Mutating an antibody Fv against a Lactonifactor transcriptional regulator

The target was the XRE-family helix-turn-helix domain of a DNA-binding transcriptional regulator from Lactonifactor: MEEKQTEIWSRIGANLRNCRQVQGLTQEELGNRLGVTRNYICSLEKGKCNPTVERIWKISKILDVSMETILRGTEDAVED

The starting heavy and light chains, each numbered sequentially, were: VH: QVQLVQSGAEVKKPGASVKLSCKASGYTSTRYRMHWVRQAPGQSLEWLGWIFMRDGYTQYSQKFQDRVTITRDTSARTSYMELSSLRSGDTAVYFCARLEAGRYENYLDYWGKGTLVTVSS VL: DIQMTQSPDSLAVSLGERATINCKSSQSLYDDSDEKNFLAWYQQKPGQPPKVLIYWGSNRVSGVPDRFSASGSGTDFTLTISSLQAADVAVYYCHQRKNSQWTFGQGTKVEIK

A model of the two together, with the target as the first chain:
Amino acid sequence: MEEKQTEIWSRIGANLRNCRQVQGLTQEELGNRLGVTRNYICSLEKGKCNPTVERIWKISKILDVSMETILRGTEDAVED
Amino acid sequence: QVQLVQSGAEVKKPGASVKLSCKASGYTSTRYRMHWVRQAPGQSLEWLGWIFMRDGYTQYSQKFQDRVTITRDTSARTSYMELSSLRSGDTAVYFCARLEAGRYENYLDYWGKGTLVTVSS
Amino acid sequence: DIQMTQSPDSLAVSLGERATINCKSSQSLYDDSDEKNFLAWYQQKPGQPPKVLIYWGSNRVSGVPDRFSASGSGTDFTLTISSLQAADVAVYYCHQRKNSQWTFGQGTKVEIK
Repeated sequence: MEEKQTEIWSRIGANLRNCRQVQGLTQEELGNRLGVTRNYICSLEKGKCNPTVERIWKISKILDVSMETILRGTEDAVED
Repeated sequence: QVQLVQSGAEVKKPGASVKLSCKASGYTSTRYRMHWVRQAPGQSLEWLGWIFMRDGYTQYSQKFQDRVTITRDTSARTSYMELSSLRSGDTAVYFCARLEAGRYENYLDYWGKGTLVTVSS
Repeated sequence: DIQMTQSPDSLAVSLGERATINCKSSQSLYDDSDEKNFLAWYQQKPGQPPKVLIYWGSNRVSGVPDRFSASGSGTDFTLTISSLQAADVAVYYCHQRKNSQWTFGQGTKVEIK
């Protein structure tokens, strides 16, 4: 069901949004650096995307944060 | 404190190029954008582009992208802006201005004093 | 590109009186994801570089006097100087960063009547 996958990606999306805002980038500016649209960044931050690990890594370099920071809290999303 | 020190005035002929510099002092981080903005006499501000000092990524104004090149030297804490194929309409004061990364309030907080470029025959 | 139009082009106001400057954008500057208006106001005194006064449409930068205030949302924005002082004689610019092509208004010159 979409809600289960959305919870993990919602946490990652929220972390990405926070990191982007702290860096002073708009969604369009981050999209330009990644070669994607503003709408893609918006969807990503809302947890509606399933990006590759490589995509997450590229974002971490642009935002100058660790991948651990981006993944923070995802371990708590799965109780099994 | 933070200061942006710009290179001196330039006088150029039409068709030439100019390369201006902007050195940041009092701030050692490279986590900021250097913006370049010009102002012709009696006219409004006109944005040319920015460079992220850490990695050199640039975004240019569509109007100027064919003629403007923004670069940086990280060790010198200096950004450069080169404008080619000069014409009389390029006579202006050219400002550099900083947008610091990691600040929640996103605005151009420090400006250089500007460099006058005069293009005349 | 987002066009930024200020009104009036110039304004003469008596000392101690209110100065009001309007800025209109050709597109909304409100970003629903960040919940901010990407509009700033800059002051430029003769012979000086611009100085930021207001960010996100209405937030005063630290150190800017209380007589400066700003309001508006979407496409219509206002900068108000509640009691004009001699030090406020300047040209004022609105500025947008809603998209990657930054644009400024044409400026409003404020003078003492």

Nothing was measured in a laboratory; every structure and every outcome came from computational prediction.

Variant 1. Mutating heavy arginine 54 to histidine and light serine 100 to tryptophan ranked far worse than the starting design, which remained the reference. Heavy Arg54, in CDR-H2, had formed a salt bridge with target Asp64, and light Ser100, in CDR-L3, had hydrogen-bonded to target Glu28. The variant could not be placed reliably on the target. Histidine's weaker charge or tryptophan's bulk could have been responsible.

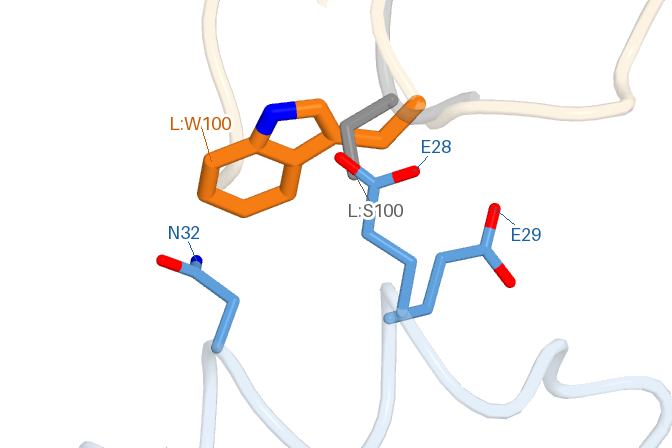
Light serine 100 to tryptophan near target Glu28, Glu29 and Asn32, with the old side chain gray, the new one orange and target residues blue. These views use one predicted model apiece and draw its polar contacts as dashes; the discussion ignores those that don't recur across predictions.

Variant 2. Light aspartate 34 to threonine, with light arginine 97 to aspartate, scored far below the reference. In CDR-L1, Asp34 had paired with target Arg17 and Arg20 and hydrogen-bonded to Gln21. In CDR-L3, Arg97 had engaged target Glu29 and the Gly24 backbone. No dependable complex emerged, plausibly because one mutation removed a complementary charge and the other reversed one.

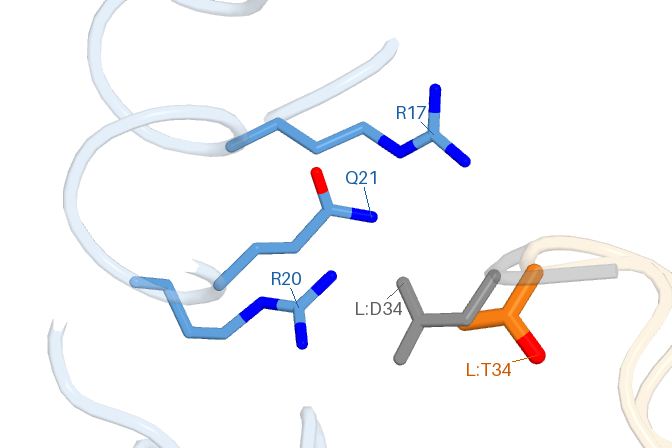
Light aspartate 34 to threonine, overlaid on the earlier pose, with target Arg17, Arg20 and Gln21.

Variant 3. Light serine 100 to histidine alone was computed to be unfavorable. Serine had bonded to target Glu28 through both backbone and side chain. Histidine bonded to Glu28 and reached target Asn32, but lost the backbone bond. This suggested that a small residue let the loop sit better against the target helix.

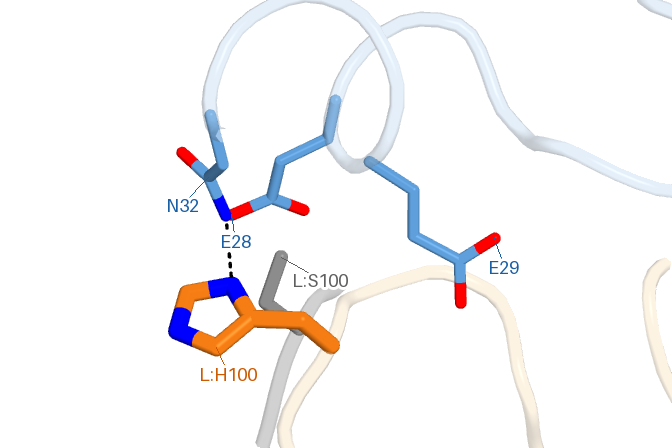
Light serine 100 to histidine with target Glu28, Glu29 and Asn32.

Variant 4. Heavy tyrosine 104 to arginine and light phenylalanine 38 to tyrosine together ranked better and became the reference. In CDR-H3, Tyr104 had made no lasting contact, whereas arginine hydrogen-bonded to target Asn18 and Gln21 and lay against Gln21 and Val22. Its long stem and polar tip suited this mixed helical surface. Light residue 38, in CDR-L1, rested on target Thr26 with either ring. Elsewhere, heavy Tyr57 gained a bond to the target's Asn32 backbone, and heavy Arg33 lost one to Gly24. The contacts pointed toward arginine, though its contribution was not isolated.

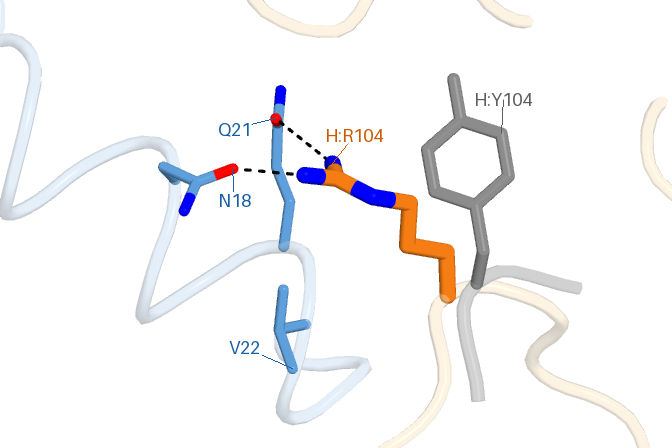
Heavy tyrosine 104 to arginine with target Asn18, Gln21 and Val22.

Variant 5. Combining heavy tyrosine 57 to asparagine with light aspartate 31 to glutamate was computed to be strongly unfavorable. Heavy Tyr57, in CDR-H2, had leaned on target Arg33 and bonded to the Asn32 backbone, while light Asp31, in CDR-L1, had paired with target Arg38. The variant's position was uncertain. Losing the aromatic surface may have mattered, as may lengthening the acid despite preserving its charge.

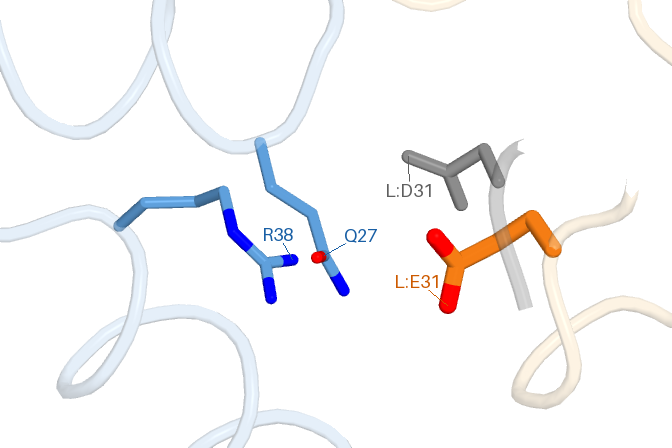
Light aspartate 31 to glutamate with target Gln27 and Arg38.

Variant 6. Heavy phenylalanine 52 to leucine plus light serine 100 to alanine scored about level with the reference and was not kept. Either CDR-H2 residue only grazed target Arg33. Alanine retained the backbone bond to target Glu28 while giving up serine's side-chain contacts, so small size seemed more important than the hydroxyl. Heavy Arg54 gained a bond to the target's Ile62 backbone but approached the like-charged target Arg33, and heavy Tyr57 and Gly102 each lost a bond.

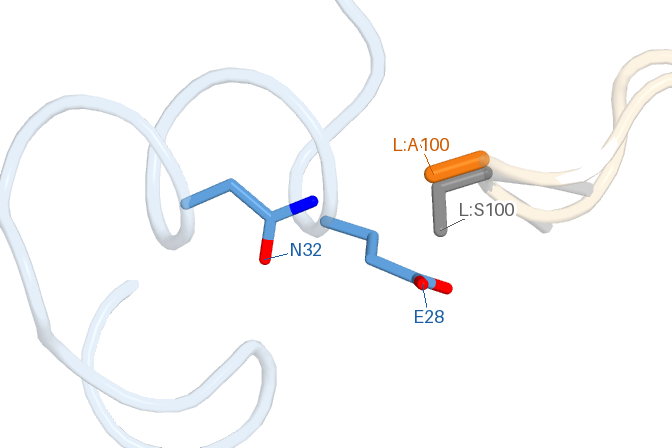
Light serine 100 to alanine with target Glu28 and Asn32.

Variant 7. Heavy arginine 31 to asparagine scored above the reference and replaced it. This CDR-H1 arginine had bonded to target Gln23 and formed a salt bridge with Asp64; asparagine kept only the Gln23 bond. Meanwhile, heavy Arg33 regained the target's Gly24 backbone, heavy Arg54 bonded to the Ile62 backbone, and heavy Ala101 settled against Gln23. The shorter, neutral side chain may have let its neighbors fit better, outweighing the lost salt bridge.

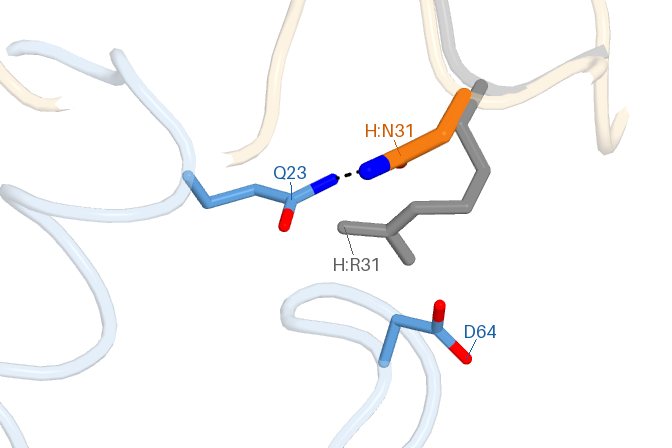
Heavy arginine 31 to asparagine with target Gln23 and Asp64.

Variant 8. Heavy arginine 33 to aspartate ranked far worse. From CDR-H1, arginine had paired with target Glu29 and bonded to the Gly24 backbone. Without it, the prediction found no convincing arrangement. Aspartate could supply neither interaction and would be expected to repel Glu29, a likely explanation for so large an effect from one mutation.

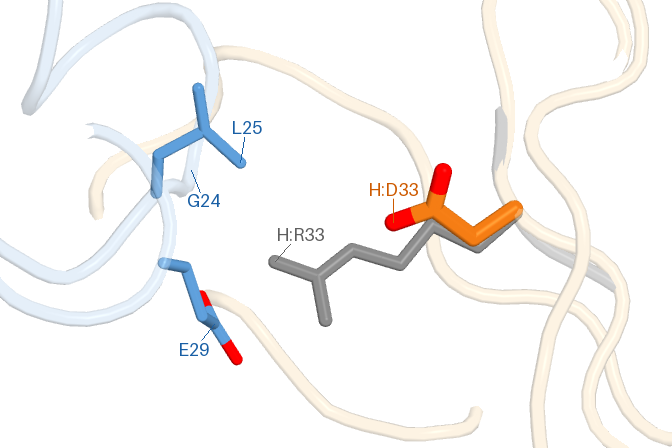
Heavy arginine 33 to aspartate, overlaid on the earlier pose, with target Gly24, Leu25 and Glu29.

Variant 9. Mutating heavy glutamine 59 to isoleucine and light arginine 97 to glycine scored far below the reference. Heavy Gln59, in CDR-H2, had hydrogen-bonded to target Asn32, and light Arg97 had held Glu29 and the Gly24 backbone. Neither replacement side chain could make those bonds, and no reliable complex was predicted. Both variants lacking light Arg97 had fared badly, although each carried another mutation.

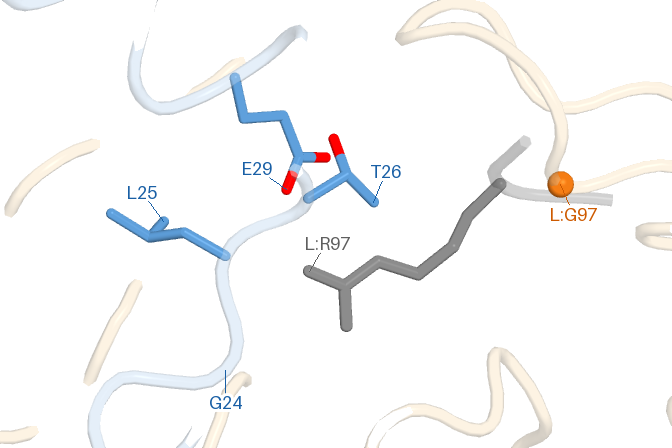
Light arginine 97 to glycine with target Gly24, Leu25, Thr26 and Glu29.

Variant 10. Heavy leucine 99 to arginine was computed to be unfavorable. The CDR-H3 leucine had no persistent target contact, while arginine reached Glu29 and the Gly24 backbone. However, heavy Arg33 lost those same partners and shifted to target Gln23 and Leu25, and heavy Asn31 lost its Gln23 bond. The extra arginine apparently competed for a site that was already served.

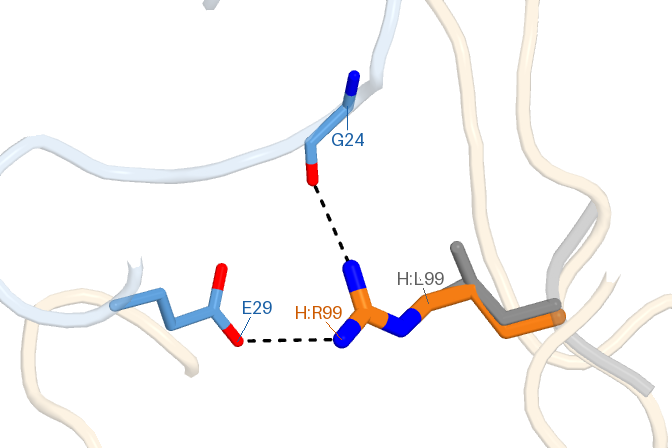
Heavy leucine 99 to arginine with target Gly24 and Glu29.

Variant 11. Heavy tyrosine 57 to glutamate, alongside light serine 100 to aspartate, ranked far worse. Tyrosine had lain against target Arg33, and serine had bonded to target Glu28. The variant had no trustworthy placement. Glutamate offered a complementary charge but no ring, while aspartate brought negative charge toward Glu28; either could have hurt.

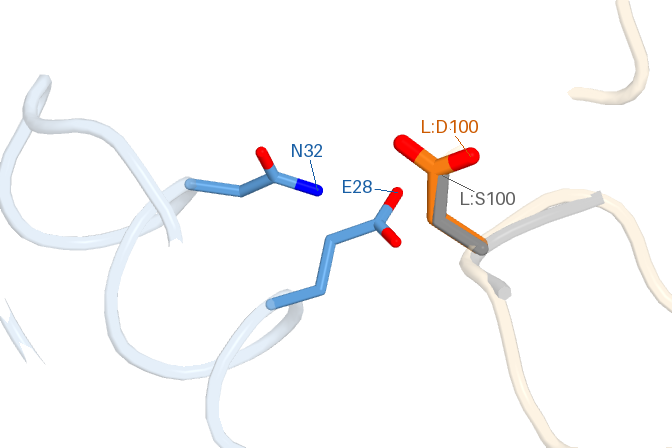
Light serine 100 to aspartate, overlaid on the earlier pose, with target Glu28 and Asn32.

Variant 12. Heavy arginine 104 to lysine with light asparagine 99 to phenylalanine ranked about the same, leaving the reference unchanged. Lysine, also long and positive, preserved the bonds to target Asn18 and Gln21 and lay against Gln21 and Val22. Light residue 99, in CDR-L3, only brushed target Glu28 before and after. Light Ser33 lost a backbone bond to target Arg17 without evident net cost.

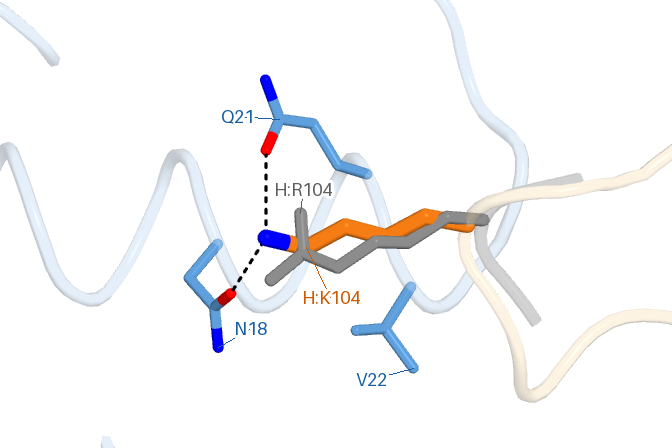
Heavy arginine 104 to lysine with target Asn18, Gln21 and Val22.

Variant 13. Heavy alanine 101 to arginine and light asparagine 99 to serine were computed to be favorable together and became the reference. In CDR-H3, alanine had simply rested on target Gln23. Arginine bonded to Gln23 and the Ile62 backbone and lay against Leu25, despite nearing the positive target Arg33. Heavy Gly102 and Arg103 gained backbone bonds to target Gln23 and Gly24, respectively, while heavy Asn31, Arg33 and Arg54 each lost a bond. Light residue 99 remained peripheral. Arg101 may have anchored the loop, though the two mutations were not separated.

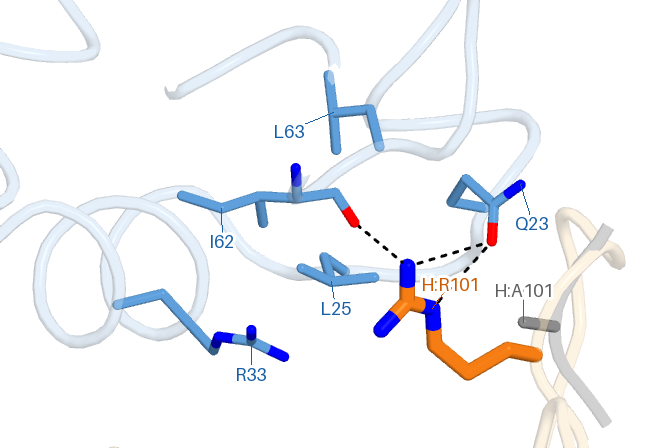
Heavy alanine 101 to arginine with target Gln23, Leu25, Arg33, Ile62 and Leu63.

Variant 14. Heavy arginine 104 to lysine, this time alone, scored below the reference. Lysine still lay against target Gln21 and Val22 but lost the bonds to Asn18, Gln21 and the Val22 backbone. Heavy Gly102 and Arg103 each lost a backbone bond too. Since lysine had been tolerated in variant 12, arginine's broader hydrogen-bonding tip perhaps mattered more once Arg101 was present, though light residue 99 also differed.

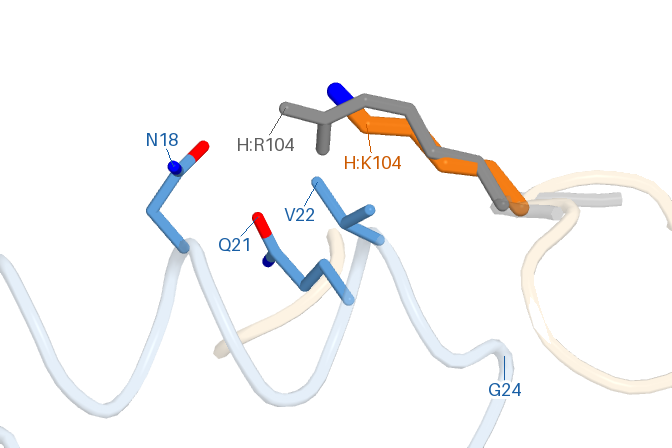
Heavy arginine 104 to lysine with target Asn18, Gln21, Val22 and Gly24.

Variant 15. Heavy arginine 103 to alanine together with light tryptophan 102 to lysine was computed to be strongly unfavorable. Heavy Arg103 had bonded backbone to backbone with target Val22 and Gly24, which alanine could in principle also do. Light Trp102, in CDR-L3, had scarcely reached target Glu29. The contacts did not explain why no reliable complex emerged; either side chain may have supported the antibody's own loops.

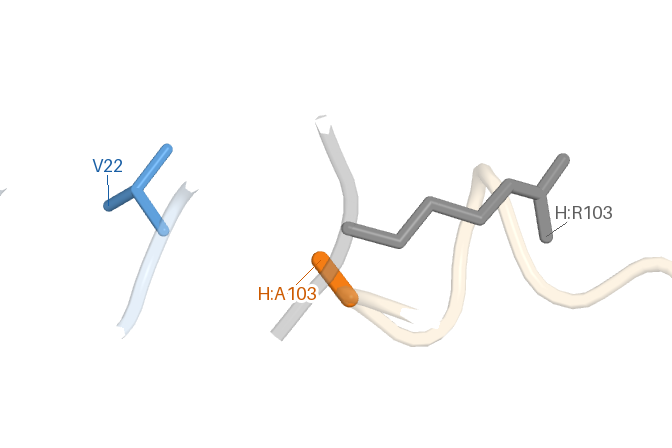
Heavy arginine 103 to alanine, overlaid on the earlier pose, with target Val22.

Variant 16. Heavy glycine 102 to serine and light tyrosine 38 to phenylalanine ranked far worse. Glycine's backbone had made two bonds to target Gln23, whereas serine held no lasting contact, and heavy Arg101 lost target Leu25 and Ile62. Light residue 38 still rested on target Thr26. CDR-H3 may have needed glycine's flexibility or lack of bulk, although a contribution from the lost tyrosine hydroxyl could not be excluded.

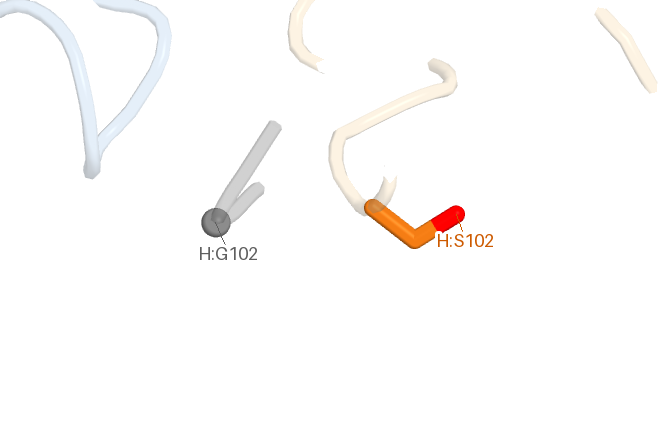
Heavy glycine 102 to serine, with the old binder overlaid on the new pose and no target residue close enough to draw.

Variant 13 was the best overall and ranked far better than the start, with a confidently predicted interface. It carried heavy Asn31, Arg101 and Arg104 and light Tyr38 and Ser99: VH: QVQLVQSGAEVKKPGASVKLSCKASGYTSTNYRMHWVRQAPGQSLEWLGWIFMRDGYTQYSQKFQDRVTITRDTSARTSYMELSSLRSGDTAVYFCARLERGRRENYLDYWGKGTLVTVSS VL: DIQMTQSPDSLAVSLGERATINCKSSQSLYDDSDEKNYLAWYQQKPGQPPKVLIYWGSNRVSGVPDRFSASGSGTDFTLTISSLQAADVAVYYCHQRKSSQWTFGQGTKVEIK

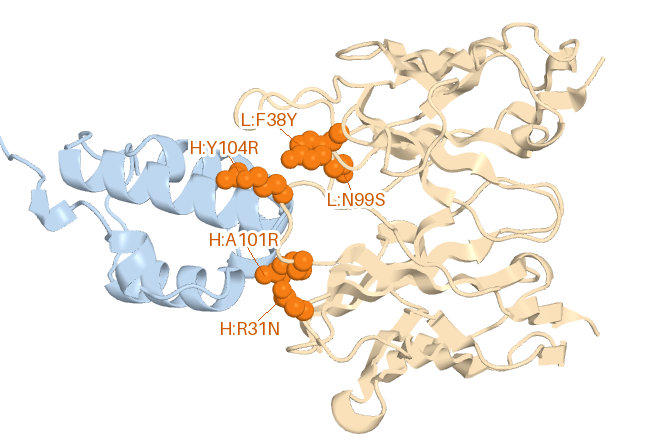
The final complex, with the target pale blue, the binder pale orange and side chains that differ from the start as orange spheres.

The predictions favored a CDR-H3 whose backbone bonded to target Val22, Gln23 and Gly24. Its preferred form had glycine at heavy 102 and arginine at 101, 103 and 104, with Arg101 reaching target Leu25 and Ile62 and Arg104 reaching Asn18 and Gln21. Only Arg104 was tested by a single mutation.

Around that loop, the favored design matched the target's charges. Heavy Arg33 and light Arg97 met Glu29, and heavy Arg54 met Asp64. Heavy Asp55 paired with target Arg33, light Asp34 with Arg20, and light Asp31 with Arg38. Aromatic heavy Tyr57 and light Tyr38 covered target Arg33 and Thr26, and polar heavy Gln59 bonded to Asn32. Much of the support for these positions came from contacts and paired mutations.

The predictions also preferred neutral asparagine over arginine at heavy 31 and a small, uncharged residue at light 100. They argued against acids facing target Glu28 or Glu29, an extra arginine at heavy 99, and assuming that similar side chains, or residues with little target contact, could be exchanged freely.